The target is a bacterial thioesterase: MARIKIELPQEFDFSTEIPLRISDINYGGHLGHDSVVSLTHEARVRFLREYGYSELNIEGSALIVSDLVVVYRSEAFYGETVKIDIAVCDFNKYGCDLVYRITDKETQREIARVKTGIVFFDYATKKVVNVPEKFKSLFASKDEYKITIV

The starting binder is a nanobody: EVQLVESGGGLVQPGGSLRLSCAASGRTSGLSIMAWFRQAPGQEREFVAGILLLADIPLYADSVRGRFTNSRDNSKNTLYLQMNSLRAEDTAVYYCAAMGAGGKGEFEEAEDYDYWGQGTLVTVSS

In silico complex, binder last:
């Protein structure tokens, strides 16, 4: 199996806290793998709202998730609150990466690292479009971030 | 490891049509983009068409938009390229390529693709 490593940036652009609900917990009594993706999605929407954006409208373009990588580190349980840090990384012509660090708020235990590939899209023309320059200008370069497939 | 095998190339008159196939095998669940590139003699490989696999969003170079249509058969892990209204400048070796998850998402850049097929020749000539 391919092994994927996510090396986190030194700084993050946004943080939010989400208490785990019983619906996030799988039959085995811990945070479900699919729930990590759902929590990531919630955090992404909150991040965009902080800047006056939505997934359907970032400076007139939509955000499309082009790929997803999850690296699981430890389990999480009902009654815990997760902290999700988001960094915008690795801009290219059509998009960027969003990089997520999920930790337990109280203990700082690392639960997971997530990466979503982002591509900007115009639904009216059905074309992938360039990253909006105003969006790109909001975020500093993050040279420490790397994603490696072994 | 991913293997890509193209088929469907051949000789066709201007205005004609061809359908290319790319069969993917191996560890295909980790792929993010599949694409077609082409290379004419003396030219660099250029992006033709592709698909963002997770979002199921087709991608086209402007030179082929409206003439070429990609599609796929998920049950067979096969990407198709329907080429209509062919022109002499479409003559090239066509390559299937794939990019793994964690790639940069610069779908037009051949150097960012991890897996390549052997190529299939398309000749558009009278």
């Amino acid at each position: 199996m391919a092994r994927i490593k996510i090396e986190l940036p030194q700084e993050f652009d946004f943080s939010t806290e989400i208490p785990l609900r019983i619906s996030d917990i799988n039959y085995g009594g811990h945070l479900g793998h699919d729930s990590v993706v759902s929590l990531t999605h919630e955090a992404r929407v909150r991040f965009l709202r902080e800047y006056g954006y939505s997934e359907l409208n970032i400076e007139g373009s939509a955000l499309i998730v082009s790929d997803l990588v999850v690296v699981y580190r430890s389990e999480a349980f009902y009654g815990e609150t997760v902290k999700i840090d988001i960094a915008v990384c690795d801009f290219n012509k059509y998009g960027c990466d969003l990089v997520y660090r999920i930790t337990d708020k109280e203990t700082q235990r690392e639960i997971a690292r997530v990466k979503t590939g982002i591509v900007f899209f115009d639904y009216a023309t059905k074309k992938v479009v360039n990253v909006p320059e105003k969006f790109k200008s909001l975020f500093a370069s993050k040279d420490e971030y790397k994603i490696t497939i072994v | 490891e991913v293997q890509l095998v193209e088929s469907g190339g051949g000789l066709v008159q201007p205005g004609g049509s061809l359908r290319l196939s790319c069969a993917a095998s191996g560890r295909t669940s980790g792929l993010s983009i599949m694409a077609w590139f082409r290379q004419a003699p003396g030219q660099e490989r250029e992006f033709v068409a592709g698909i963002l696999l997770l979002a199921d969003i087709p991608l086209y170079a402007d030179s082929v938009r409206g003439r070429f249509t990609n599609s796929r058969d998920n049950s067979k892990n096969t990407l198709y390229l329907q080429m209509n209204s062919l022109r002499a400048e479409d003559t090239a070796v066509y390559y299937c390529a794939a990019m793994g998850a964690g790639g940069k998402g610069e779908f037009e850049e051949a150097e960012d693709y991890d897996y390549w097929g052997q190529g299939t020749l398309v000749t558009v000539s009278s």

At the site, the binder's CDR2 lies against target strands bearing V65, S66, D67, V119, F121 and V128, while CDR3 reaches the target loop containing N92, K93 and Y94. Residues are numbered sequentially along each chain, not by an antibody scheme. All structures and binding changes here are computed predictions, not laboratory observations.

Each mutant is made from, and compared with, the best design so far, called the incumbent.

## Mutant 1

Is predicted binding impaired by G102R and K104Y, both in CDR3?

Result: Yes, impaired. Y104 keeps the backbone hydrogen bond to target N92 but loses lysine's salt bridge to target D90. R102, like the glycine, only grazes the target. The lost charge pair may matter, but the two replacements cannot be judged separately.

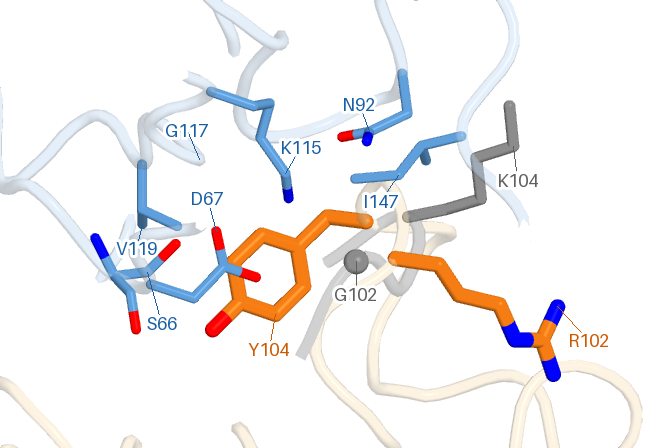
G102R and K104Y near target D67, N92, K115 and I147, with old side chains gray, new ones orange and target residues blue. Here and below, any dashes link polar atoms that lie close in one sampled model; the text goes by what most predictions agree on, which may be fewer bonds.

## Mutant 2

How should the mutant with L59F in CDR2 and G103L in CDR3 rank against the incumbent?

Result: Far below it in predicted binding. Previously L59 rested on target V128, and G103 skimmed target D67 and K115. The mutant cannot be placed reliably, so crowding by either larger side chain is only a guess.

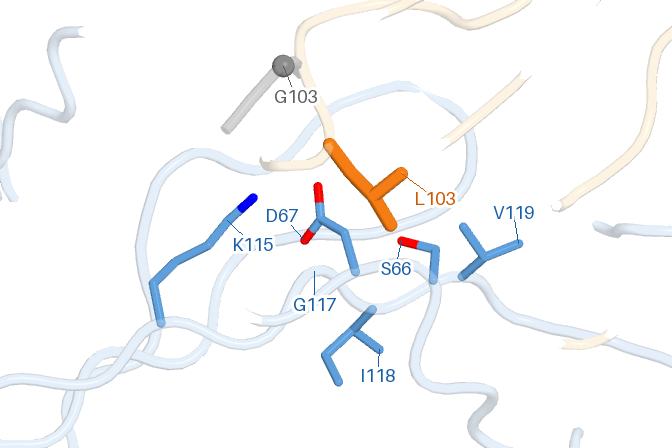
G103L laid onto the incumbent's pose, near target S66, D67 and K115.

## Mutant 3

Is the CDR3 mutant E106D worse at binding than the incumbent?

Result: No, they are predicted to be comparable, and E106 stays. Either acid lies against target N92. Binder K104 loses its salt bridge to target D90, which suggests that this pair is dispensable.

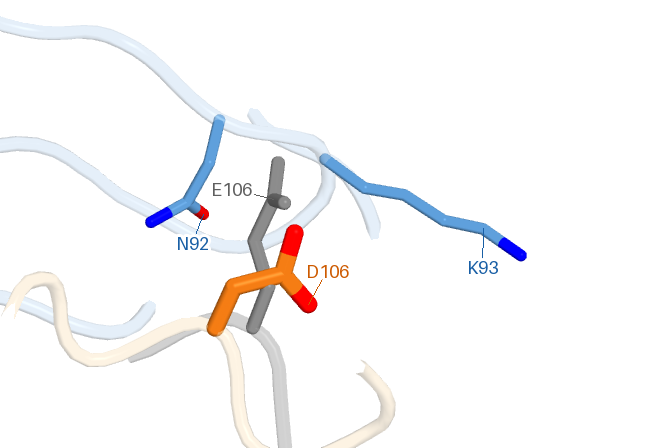
E106D beside target N92 and K93.

## Mutant 4

After E108D in CDR3, how well is the nanobody expected to bind?

Result: Probably better than before, and this becomes the incumbent. The shorter acid still packs against and hydrogen-bonds to target Y94, but gives up the salt bridge to target K93. Binder E106 gains a hydrogen bond to the K93 backbone, while binder L52 and L59 ease off target V119 and V128, respectively. A closer fit to the target loop may outweigh those losses.

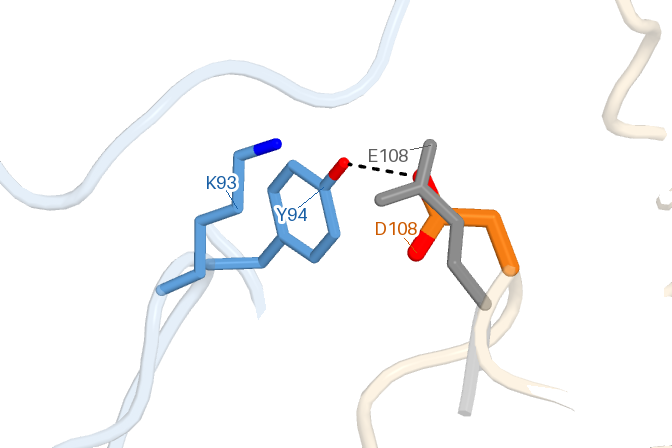
E108D beside target K93 and Y94.

## Mutant 5

Does S32T in CDR1 impair modelled binding?

Result: Yes, it does. Both side chains touch target D67, but binder A101 loses its contact with D67 and its backbone hydrogen bond to target K115. The added methyl group may nudge CDR3 aside.

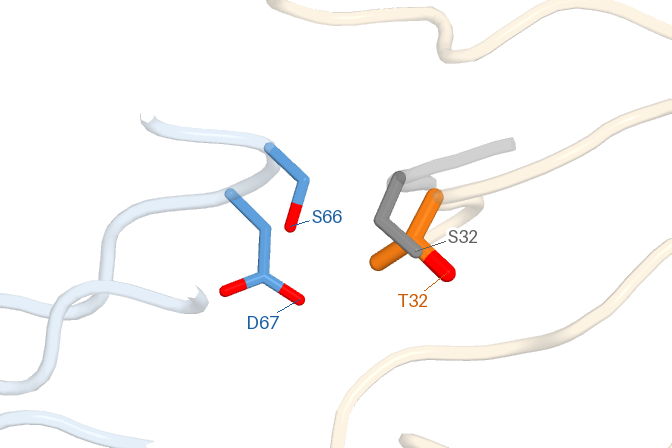
S32T beside target S66 and D67.

## Mutant 6

Where should the CDR3 mutant A101R rank against the incumbent?

Result: Below it in computed binding. Arginine hydrogen-bonds to the backbone of target L68, but forfeits alanine's packing against target D67 and backbone bond to target K115. The small residue seems to seat the loop better.

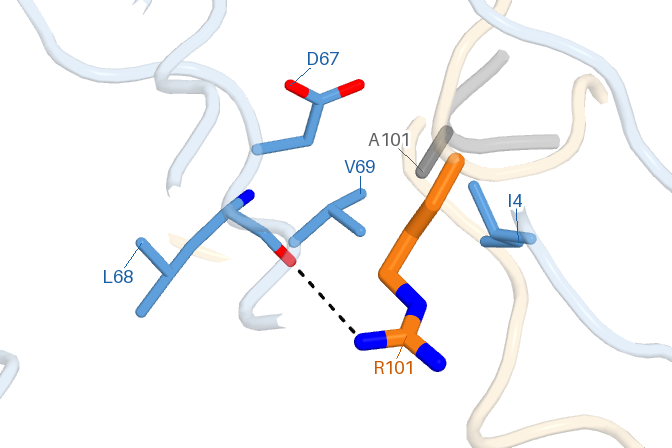
A101R among target I4, D67, L68 and V69.

## Mutant 7

Is the CDR3 mutant D108M a weaker binder than the incumbent?

Result: Yes, it is predicted to be far weaker. Methionine touches target Y94 without aspartate's hydrogen bond, and binder A101 loses its hold on target D67 and K115. Renewed packing by binder L52 and L59 and a backbone bond from binder G102 to D67 do not compensate, suggesting that the polar link to Y94 matters.

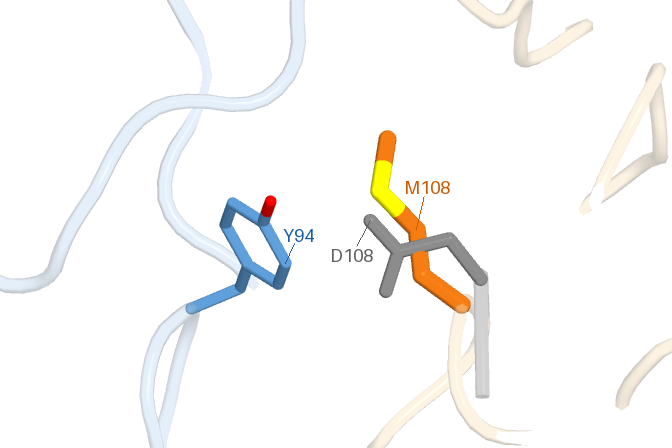
D108M beside target Y94.

## Mutant 8

With A110P in CDR3, how well is the nanobody expected to bind?

Result: Probably about as well as before, so the incumbent stands. Neither alanine nor proline makes lasting contact with the target, and the loop apparently tolerates the stiffer residue.

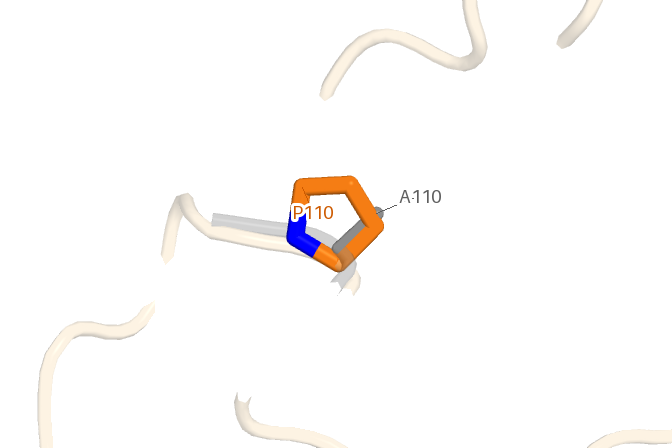
A110P, with no target residue near enough to draw.

## Mutant 9

Is predicted binding impaired by F107Y in CDR3?

Result: No, it is preserved, though F107 stays. Both rings lie against target Y94 and V128, and binder L59 regains contact with V128. The added hydroxyl brings no evident benefit.

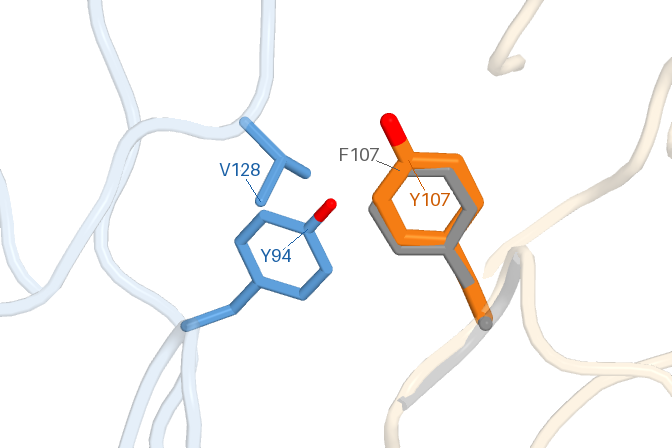
F107Y beside target Y94 and V128.

## Mutant 10

How should F107L, at the same position, rank against the incumbent?

Result: Below it in modelled binding. Leucine still reaches target Y94 and V128, and binder L59 again meets V128. Binder K104 gains contact with target D90 but loses its backbone bond to target N92. A branched side chain probably fits this patch less well than a flat ring.

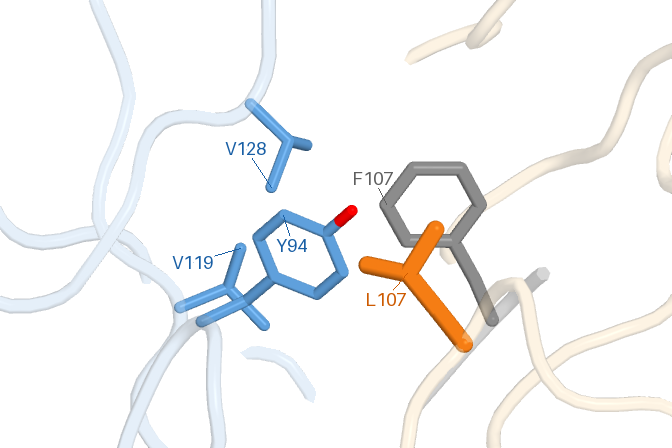
F107L among target Y94, V119 and V128.

## Mutant 11

Is the CDR2 mutant A55Y worse at binding than the incumbent?

Result: Yes, far worse in the prediction. Alanine only brushes target I64 and V65, whereas tyrosine presses against V65. That added contact does not explain the drop; perhaps there is too little room for a ring.

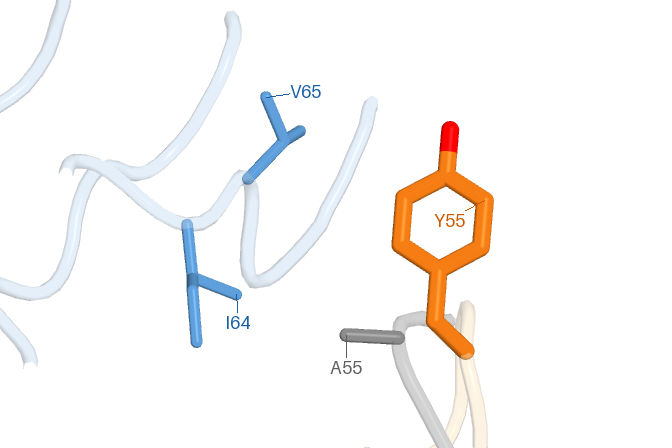
A55Y beside target I64 and V65.

## Mutant 12

After L52Q in CDR2, how well is the nanobody expected to bind?

Result: Probably much less well than before. Leucine lightly touches target I64 and S66, while the glutamine mutant yields no trustworthy pose. A polar amide may be costly to bury on this largely hydrophobic surface.

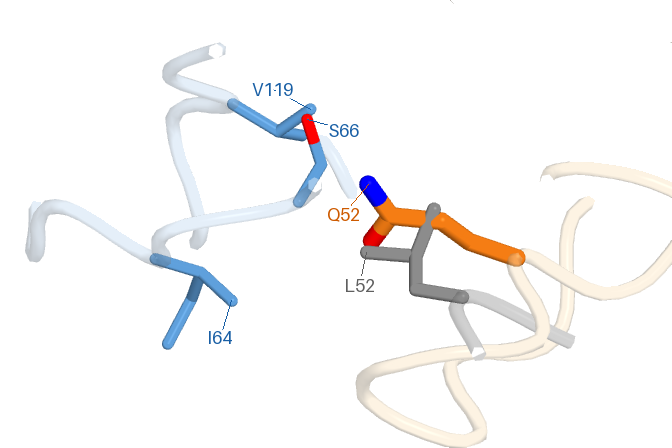
L52Q near target I64, S66 and V119.

## Mutant 13

Does F107A in CDR3 impair computed binding?

Result: Yes, severely. The ring that rested on target Y94 and V128 is gone, and the complex can no longer be modelled with confidence. With tyrosine tolerated and leucine weaker, this points to an aromatic anchor.

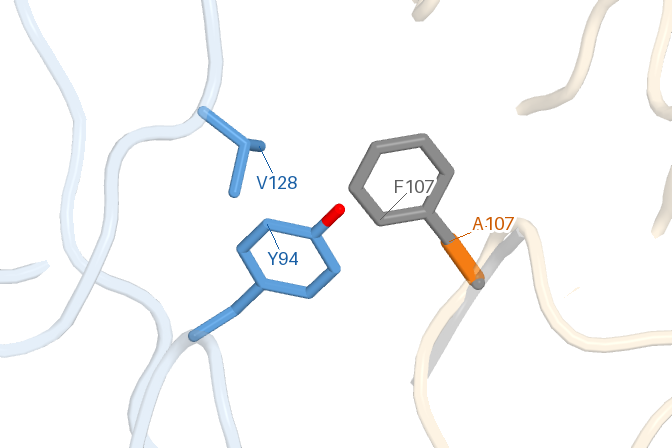
F107A laid onto the incumbent's pose, beside target Y94 and V128.

## Mutant 14

Where should the mutant with L52F in CDR2 and A110P in CDR3 rank against the incumbent?

Result: Above it in predicted binding, and both replacements are carried forward. Where leucine made glancing contacts, F52 settles against target I64, S66, V119 and V128, and binder L59 returns to V128. P110 has no lasting target contact and was neutral alone, so the gain probably comes from the ring filling a hydrophobic patch.

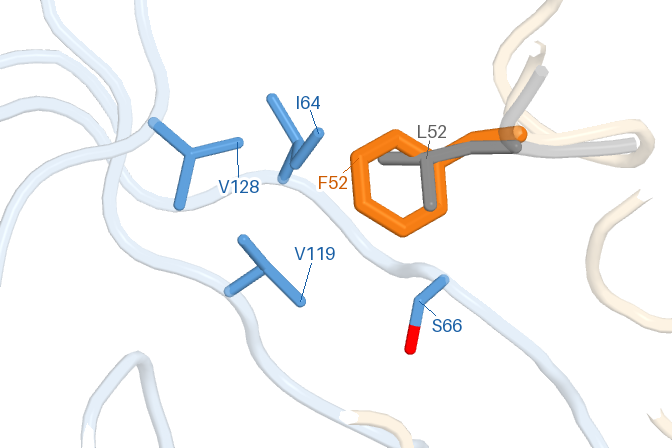
L52F among target I64, S66, V119 and V128.

## Mutant 15

Is the CDR3 mutant D108I a weaker binder than the incumbent?

Result: Yes, it is computed to be far weaker. Isoleucine touches target Y94 but loses the hydrogen bond, while binder L54 and E106 lose packing against target S66 and Y94, respectively. As with methionine, nonpolar contact seems a poor substitute for the acid.

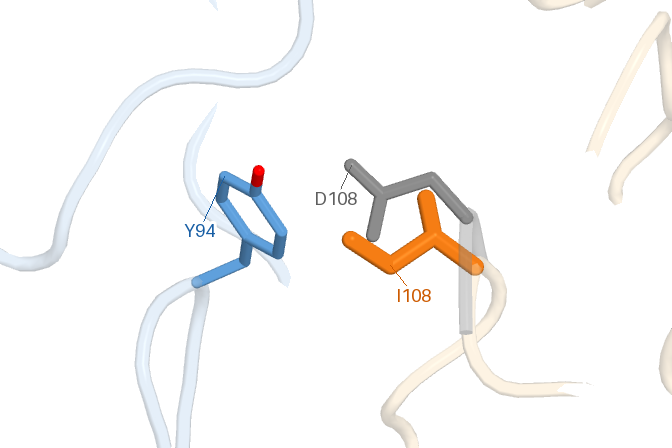
D108I beside target Y94.

## Mutant 16

With A55I in CDR2, how well is the nanobody expected to bind?

Result: Probably much less well than before. Alanine's faint contact with target V65 gives way to packing against target I64. Again the contacts offer no explanation, but both isoleucine and tyrosine suggest a size limit here.

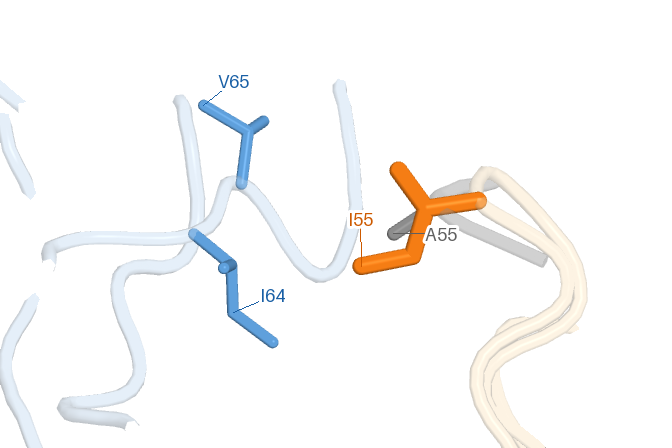
A55I beside target I64 and V65.

## Mutant 17

Is predicted binding impaired by G102T in CDR3?

Result: Not at all; it is enhanced, and this becomes the incumbent. Glycine's backbone hydrogen bond to target D67 is exchanged for threonine's packing against target I4, I147 and T148, and binder S32 now hydrogen-bonds to D67. A compact side chain appears to reach surface that glycine cannot. Arginine only grazed this area, though in an earlier design and alongside K104Y.

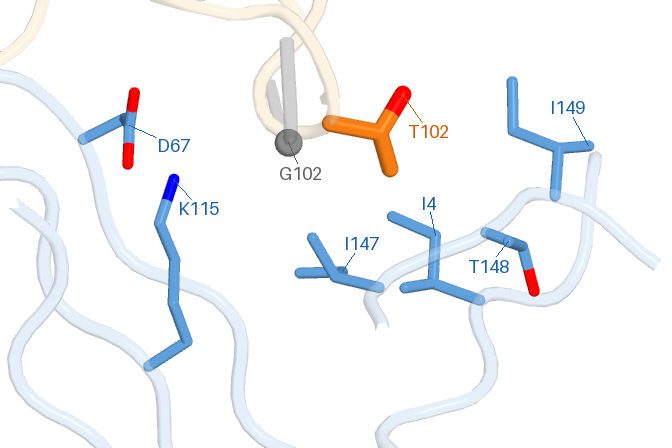
G102T among target I4, D67, I147 and T148.

## Mutant 18

How should the CDR3 mutant A101Y rank against the incumbent?

Result: Far below it in modelled binding. Tyrosine keeps alanine's contacts with target D67 and K115 and adds target I4 and V69, but binder T102 loses I4. The ring may crowd its neighbor, although the contacts hardly account for so large a drop.

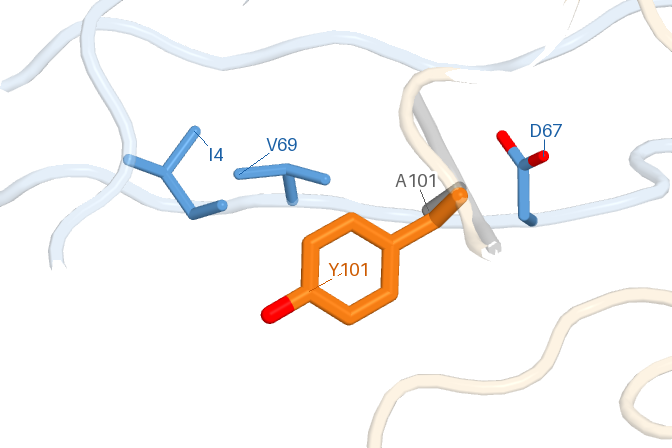
A101Y among target I4, D67 and V69.

## The best design and what the target favors

The best design carries L52F, G102T, E108D and A110P, and is predicted to bind far better than the starting nanobody, with a confidently modelled interface.

Its sequence is: EVQLVESGGGLVQPGGSLRLSCAASGRTSGLSIMAWFRQAPGQEREFVAGIFLLADIPLYADSVRGRFTNSRDNSKNTLYLQMNSLRAEDTAVYYCAAMGATGKGEFDEPEDYDYWGQGTLVTVSS

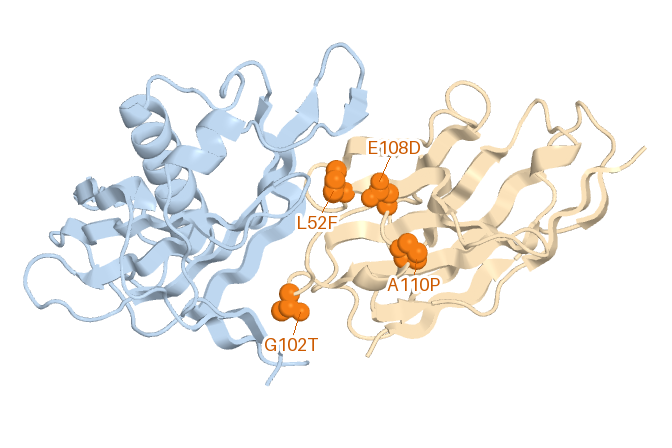
The final complex, with the target pale blue, the binder pale orange and the side chains changed from the start as orange spheres.

The predictions favor two aromatic anchors on the binder: phenylalanine at 52 against target I64, S66, V119 and V128, and phenylalanine or tyrosine at 107 against target Y94 and V128. Binder L54, I57 and L59 extend the hydrophobic contact along the strands. At binder position 108, they favor an acid that hydrogen-bonds to target Y94, with aspartate ahead of glutamate.

Around target D67, compact binder residues fare best: serine at 32, alanine at 101, and threonine at 102 reaching target I4, I147 and T148. Binder position 106 accepts either acid, and 110 accepts alanine or proline.

The predictions argue against bulk at binder positions 55 and 101, a polar amide at 52, loss of the ring at 107, and nonpolar side chains at 108. Extra contact alone does not ensure better predicted binding; a larger side chain seems to help only where the target leaves room for it.